# Minibinder designs against FliK

The target was flagellar hook-length control protein FliK from an unclassified Paenibacillus, possibly a single domain of it.

Target sequence: MLGATGVRGATGFTGPTGATGNTGATGVTGPTGPGPTIGATVLFNALGTTQSVSAASPITFSQSSLEGVTFNGTTTLTIVTAGFYFFSWQVAPATGHSLPNIFGVVVNGNTTTTSNMSSNDMDGIVAGTAIMNMNFGDTVQLYNLSAQDKNITATQTAASLNIFRIGT

Starting binder: MSNNEFELSEEAIKIFKAIRSLEGKVFYSGDSSEEDREELLKLYKKFLELILKEHPEIKDKKFAVDENSNKLILMQ

Computed backbone of the complex, before any changes:
């Protein structure tokens, strides 16, 4: 739970209500509505593919929906408009890995100041939230913070990162 | 409490649980409406306003919500 120090340890994390059960959705209805809200959704949809993510490395996303946030096409969102952002993310690691499964949001490449979560369940979804006051040019990635490489696979949405600007 | 952790109030916990429930619909179900997205954004803003009122020292900080312990956790 003191995520800034890395491995949260032995507690099994219960993912967000609803997020753990909604792996079937392929609708990328992310934060993009025509409304005034700045935000982004990036997804890795594992239909027929597996992503191997090295330890201490970011997840690659295959789909995006963007409003006033830029995305480099692979791993990295970049903040354009400063303000408070709500972050919501989840990862579905493949079975058979050494535990724990640790993932988290990384800002400006700094893996020591991250919103990470861990699971001791081999099949458990790892999910988390954060609220951060972001500056122009800040970068955001979703990392495998585990000590081992992890495969993410086997669900329609095997990884997601959603952000919304919610205030100044 | 430590300077890295803050308790969520009962009101904040209720708002956060509503947020998590609606996130499931908006982001993951494919069955969301514009009204659902607008309500989610309203709840995010309400949550932020409440926690800044209850813990003004977190202004300009990065933090995570740990719903298992019902705490705000400062990120360094």
């Amino acid at each position: 739970m003191l995520g800034a120090t890395g491995v949260r340890g032995a507690t099994g994390f219960t993912g967000p209500t609803g997020a753990t059960g909604n792996t079937g959705a392929t609708g990328v209805t992310g934060p993009t509505g025509p409304g005034p809200t700045i935000g982004a959704t990036v997804l890795f949809n594992a239909l027929g593919t597996t992503q191997s993510v090295s330890a201490a490395s970011p997840i690659t996303f295959s789909q995006s929906s963007l409003e006033g946030v830029t995305f480099n096409g692979t791993t990295t969102l970049t903040i354009v408009t400063a303000g408070f952002y709500f972050f919501s993310w989840q990862v579905a690691p493949a079975t058979g890995h050494s535990l724990p499964n640790i993932f988290g949001v990384v800002v400006n490449g700094n893996t020591t100041t991250t919103s990470n979560m861990s699971s001791n369940d081999m099949d458990g979804i790892v999910a988390g939230t954060a609220i951060m006051n972001m500056n122009f040019g800040d970068t955001v990635q979703l990392y495998n913070l585990s000590a081992q490489d992890k495969n993410i696979t086997a669900t329609q949405t095997a990884a997601s990162l959603n952000i919304f600007r919610i205030g100044t | 409490m430590s300077n890295n952790e803050f308790e969520l109030s009962e009101e904040a916990i209720k708002i956060f649980k509503a947020i998590r429930s609606l996130e499931g619909k908006v982001f993951y179900s494919g069955d969301s409406s514009e009204e659902d997205r607008e309500e989610l954004l309203k709840l995010y803003k309400k949550f932020l306003e409440l926690i800044l009122k209850e813990h003004p020292e977190i202004k300009d900080k990065k933090f995570a919500v740990d719903e298992n312990s019902n705490k705000l956790i400062l990120m360094q």

All structures and binding outcomes here are computed predictions, with no experimental measurements behind them.

## Helix 1 and the C-terminal region

Design 1 changed F to N at position 27 and M to S at position 75, and was predicted to be strongly unfavorable. Binder F27 had rested against target N162 and F164, and M75 against target T114, S115 and M132. Both replacements were smaller and polar, probably sacrificing nonpolar contact, but the complex could not be modelled reliably.

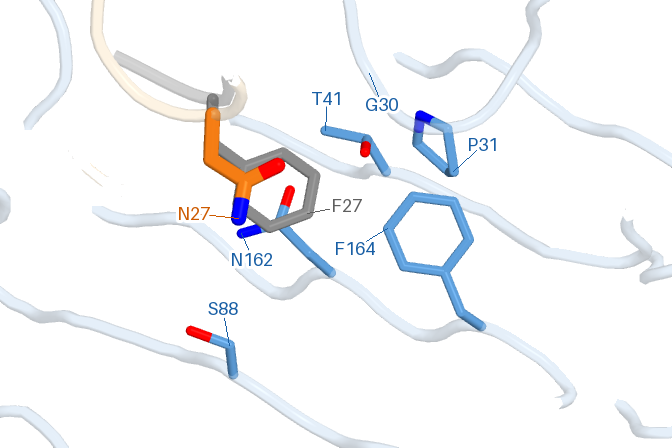
F to N at position 27, laid onto the earlier pose near target N162 and F164, with the old side chain gray, the new one orange and target residues blue. In every panel, a dashed line is a polar contact in that particular model; only those that persist from model to model count as bonds in the text.

Design 2 changed L to F at position 48 and A to N at position 64. Predicted affinity improved, and this became the baseline. F48 kept the leucine's contacts with target F84 and I166 and added I131, plausibly filling that hydrophobic patch better. N64 hydrogen-bonded to target S115, which alanine had only grazed. The binder shifted, and its V65 formed a backbone-to-backbone hydrogen bond with target T129. Neither substitution was tested alone.

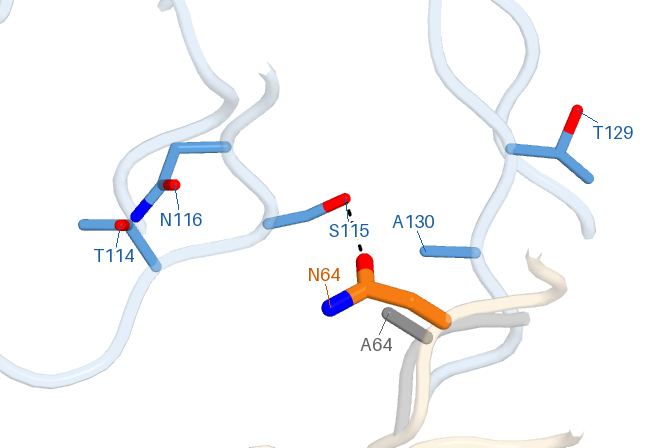
A to N at position 64, beside target S115, T129 and A130.

Design 3, M to G at position 75, was predicted to reduce affinity sharply. Glycine gave up the methionine's contacts with target T114 and M132 and hardly reached S115. Binder V65 also lost its backbone pairing with target T129, suggesting that the methionine helped hold the neighboring strand in place.

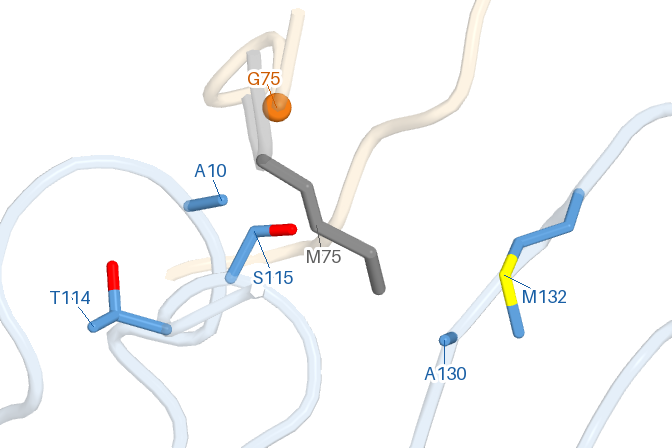
M to G at position 75, with target T114, S115 and M132.

## The helical face

Design 4 changed E to L at position 23, S to A at 29, F to M at 47 and V to A at 65. It was predicted to bind far worse than the baseline, and its placement was uncertain. Leucine could not reproduce the hydrogen bond from E23 to target S88. F47 and V65 had lain against target I131 and T129 respectively, whereas S29 had no lasting contact.

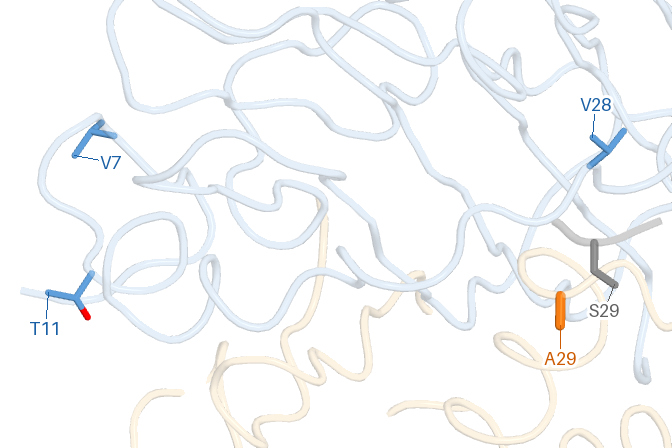
S to A at position 29, with target V7, T11 and V28.

Design 5 changed F to Y at position 27, Y to E at 28, Y to E at 44 and F to G at 48. In silico, it was expected to lower affinity greatly, and no dependable complex emerged. Three aromatic rings were removed together: Y28 from target Q90 and S160, Y44 from target F86, F164 and I166, and F48 from its hydrophobic patch. Their separate effects could not be resolved.

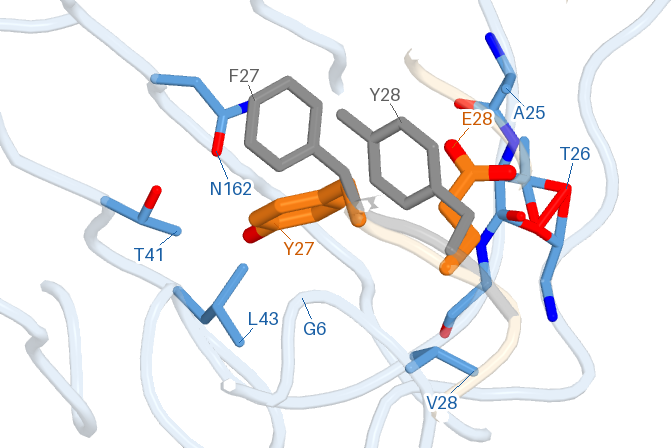
Y to E at position 28 and F to Y at 27, laid onto the earlier pose near target T41, L43 and N162.

Design 6 changed F to M at position 27, R to M at 37, F to E at 47 and F to L at 48, a strongly unfavorable set in the prediction. M27 lost target F164, L48 lost target I131, and E47 only brushed I131, a poor partner for a charged group. Binder V65 lost its backbone pairing too. New contacts from M37 to target G33 and P34 apparently did not compensate.

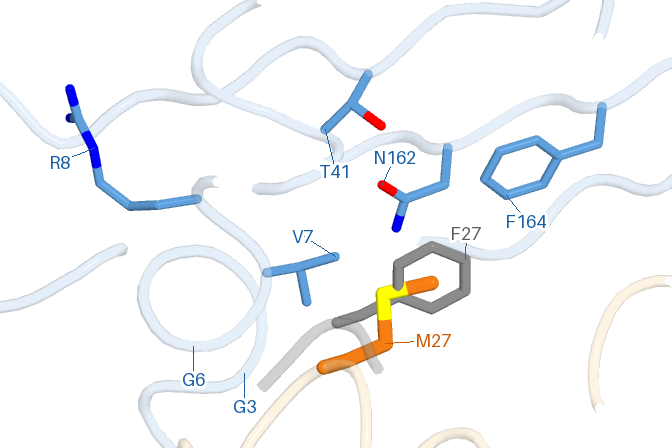
F to M at position 27, with target T41, N162 and F164.

Design 7 changed F to R at position 16 and K to R at 45, and predicted affinity declined from the baseline. R16 retained little of the phenylalanine's contact with target T129. R45 traded packing against target I166 for a hydrogen bond to its backbone. Binder R20 also lost its bond to target T129, so weaker contact around that threonine may have contributed.

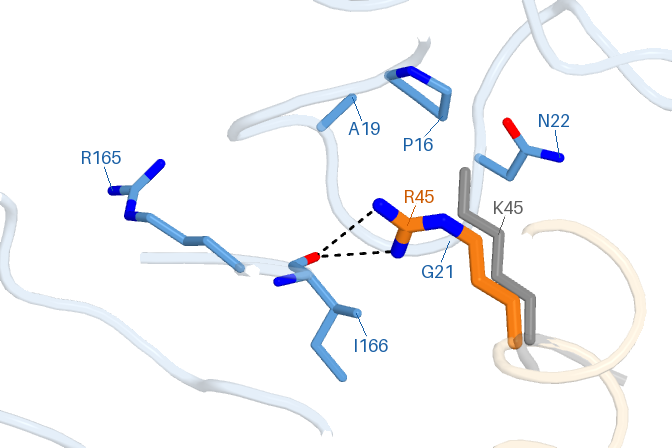
K to R at position 45, with the old binder laid onto the new pose near target R165 and I166.

Design 8, I to V at position 19 and F to N at 48, was modelled as strongly affinity-reducing. V19 lost the isoleucine's faint contact with target F86. N48 kept only I166 of its three target partners, consistent with a small amide being ill suited to a hydrophobic patch. Binder E23 also lost its bond to target S88.

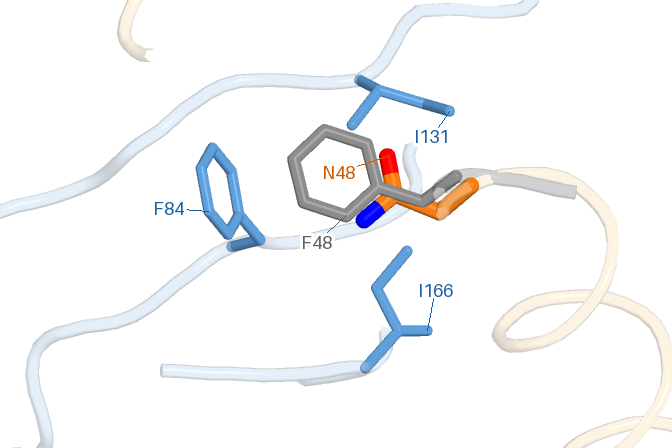
F to N at position 48, against target F84, I131 and I166.

## The loops and helical edges

Design 9 changed R to V at position 37, F to V at 47, K to F at 62 and E to N at 67. Its predicted binding was far worse than the baseline's, with no trustworthy placement. F47 had touched target I131 and K62 target M132, while R37 and E67 had no stable partners. Shrinking residue 47 was one possible cause among several.

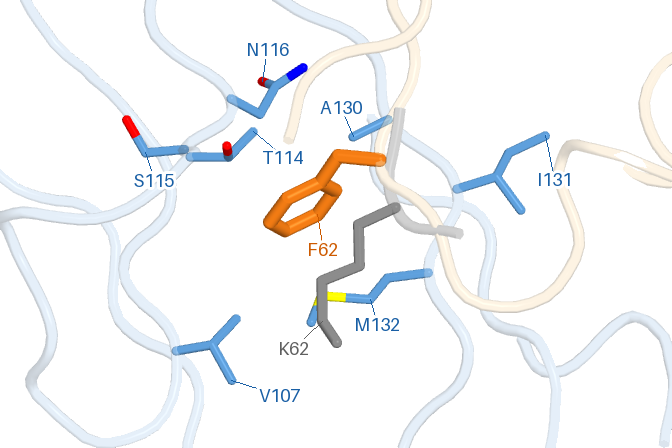
K to F at position 62, near target V107, I131 and M132.

Design 10, N to Y at position 68, was expected from the model to lower affinity. The binder moved, but neither side chain made steady contact with the target, so the contacts did not explain the decline.

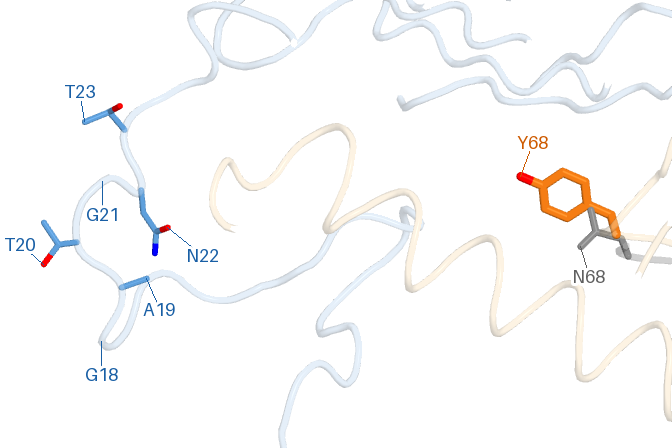
N to Y at position 68, with target G18 through T23.

Design 11 changed E to Q at position 23 and R to L at 37. The pair was computed to be strongly unfavorable, and the binding geometry was unresolved. Since E23 had bonded to target S88 and R37 had no regular partner, the glutamate's charge may have mattered, although an effect of L37 could not be excluded.

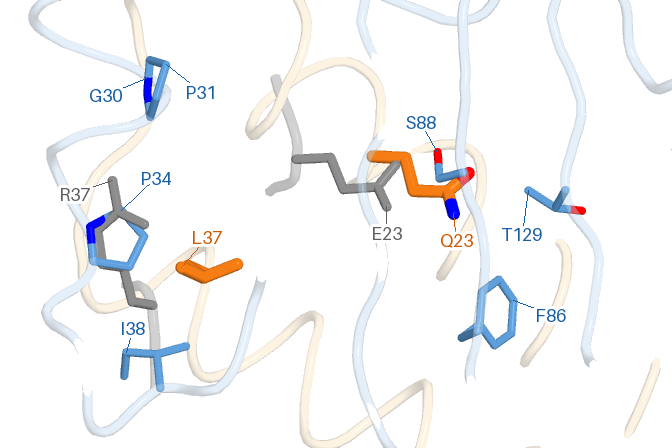
R to L at position 37 and E to Q at 23, with target P31, P34 and S88.

## Helix 2 and strand 2

Design 12, Y to E at position 44, gave a large predicted improvement and became the baseline. E44 kept the tyrosine's contact with target F86 but relinquished F164 and I166. As the binder shifted, its L40 reached target F164, F27 reached target T41 and Y28 reached target T157. Removing the bulky ring may have let both helices settle better. The same substitution had been in design 5, where the accompanying changes evidently masked its benefit.

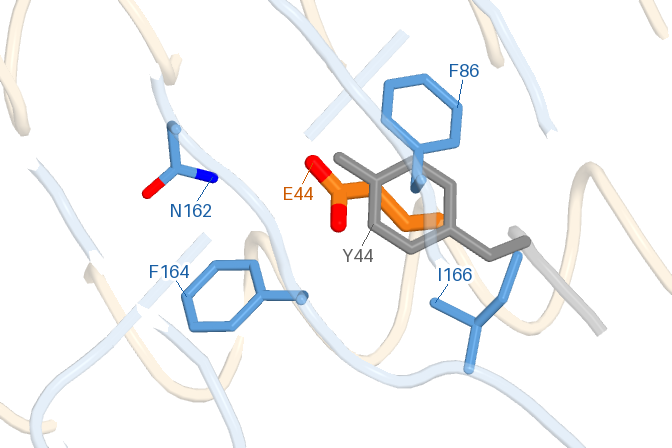
Y to E at position 44, with target F86, N162, F164 and I166.

Design 13 changed E to M at position 23, R to N at 37, D to I at 66 and M to Y at 75. It was predicted to reduce affinity severely and yielded no reliable structure. Methionine was a poor substitute for E23 as a hydrogen-bond partner of target S88, and a rigid ring replaced flexible M75 beside target S115, N116 and M132. Either could have contributed.

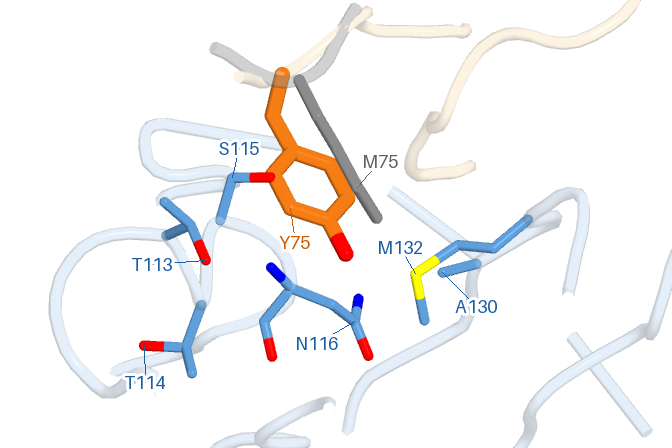
M to Y at position 75, laid onto the earlier pose near target S115, N116 and M132.

Design 14 changed N to F at position 64 and D to S at 66, and was predicted to bind much worse than the baseline. F64 lay against target S115 and A130 but could not make the asparagine's hydrogen bond to the S115 backbone. Position 66 had no steady contact in either form, making that lost bond the likelier explanation.

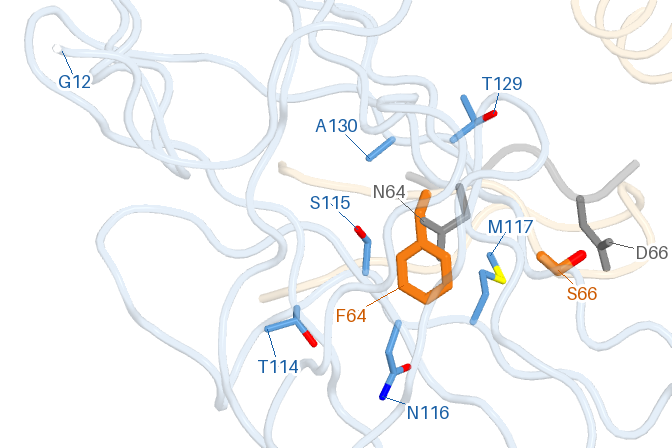
N to F at position 64 and D to S at 66, with target S115, T129 and A130.

## The helices over the target's strands

Design 15 changed E to Y at position 23, G to W at 24, E to L at 44 and F to Y at 47. In silico, it was expected to lower affinity substantially. Y23 touched target S88 without hydrogen-bonding, and binder R20 lost its bonds to target S88 and T129. W24 reached target P16, L44 covered target F86, F164 and I166, and Y47 stayed on target I131. The added packing seemingly could not replace the polar interactions.

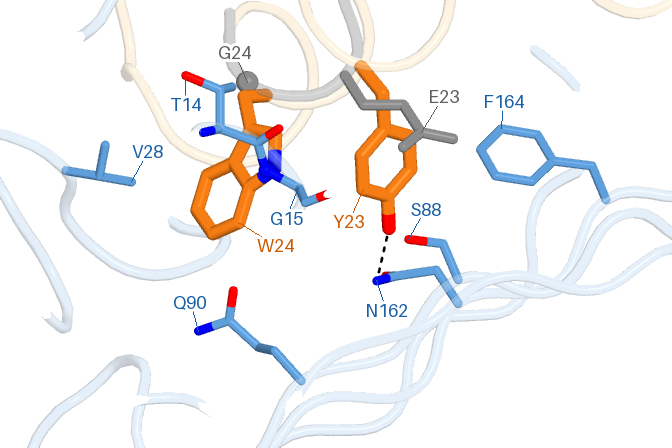
E to Y at position 23 and G to W at 24, with the old binder laid onto the new pose near target S88 and Q90.

Design 16 changed R to K at position 20, R to Y at 37, L to Y at 41 and E to K at 44. It was predicted to be favorable and became the baseline. K20 kept the bond to target T129 but dropped the one to S88. Y37 lay against target V7, V28 and P31, whereas arginine had only skimmed target T41 and F164. Y41 added target I166 to its contacts with T37 and F164.

K44 ran along target F86 and F164 and hydrogen-bonded to target S88 and N162. Lysine's nonpolar stem and charged tip plausibly suited this mixed surface, though no single substitution could be credited.

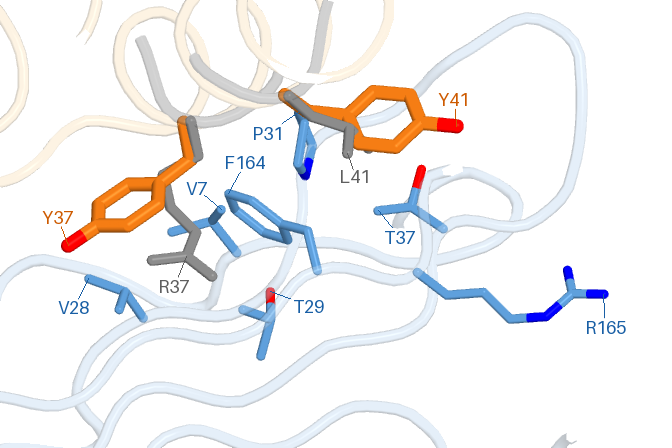
R to Y at position 37 and L to Y at 41, with target V7, V28, P31, T37 and F164.

Design 17, I to D at position 19, brought a predicted decline from the baseline. Aspartate largely lost the isoleucine's contact with target F86, probably because a short, charged side chain suited that ring poorly. In the shifted complex, binder K20 took over the bond to target S88 from K44, and binder F27 lost target L43 and T157.

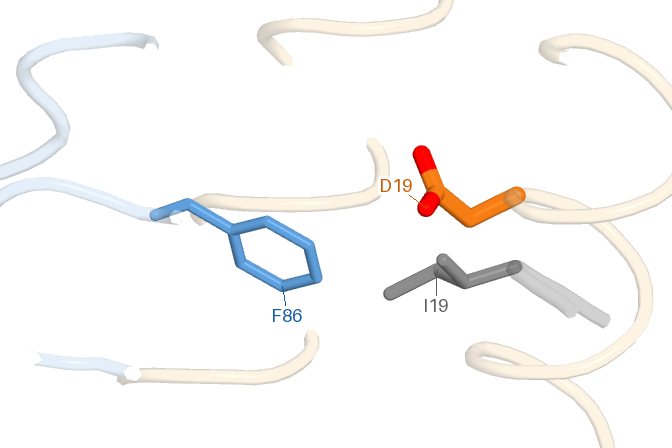
I to D at position 19, beside target F86.

## What the target wants

Design 16 was the best overall, with a confidently modelled interface and far better predicted binding than the start. It carried K20, Y37, Y41, K44, F48 and N64.

Final binder: MSNNEFELSEEAIKIFKAIKSLEGKVFYSGDSSEEDYEELYKLKKKFFELILKEHPEIKDKKFNVDENSNKLILMQ

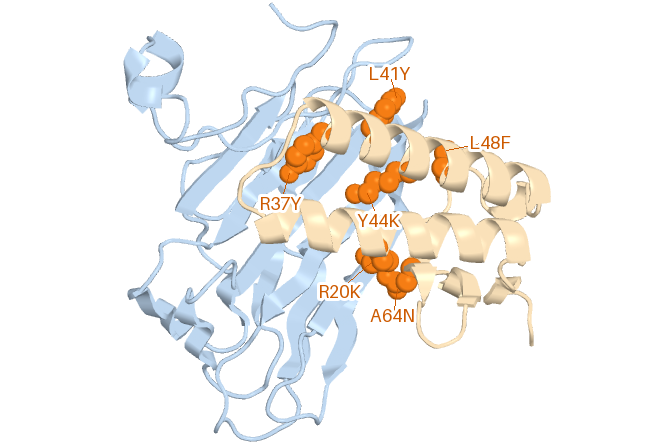
The final complex, with the target pale blue, the binder pale orange and side chains that differ from the start as orange spheres.

The predictions favored nonpolar cover for target F84, F86, I131, F164 and I166, supplied by binder I19, L40, Y41, F47 and F48. They also favored keeping binder F27 near target T41, L43 and N162, and M75 against target S115 and M132. In the best design, binder Y37 extended the interface to target V7, V28 and P31.

Between those patches, the models favored hydrogen bonds: binder E23 to target S88, K20 to target T129, and N64 to target S115. Binder F63 and V65 paired through their backbones with target I131 and T129. At binder position 44, flexible, charged side chains fared best: glutamate clearly beat tyrosine, and lysine appeared in the best combination.

Single substitutions argued against aspartate at binder position 19, glycine at 75 and tyrosine at 68. Every design that replaced E23, F27, F47, F48 or N64 also ranked far worse, although those changes always came with others. Extra contact did not by itself predict tighter binding, and the models favored packing that left these hydrogen bonds intact.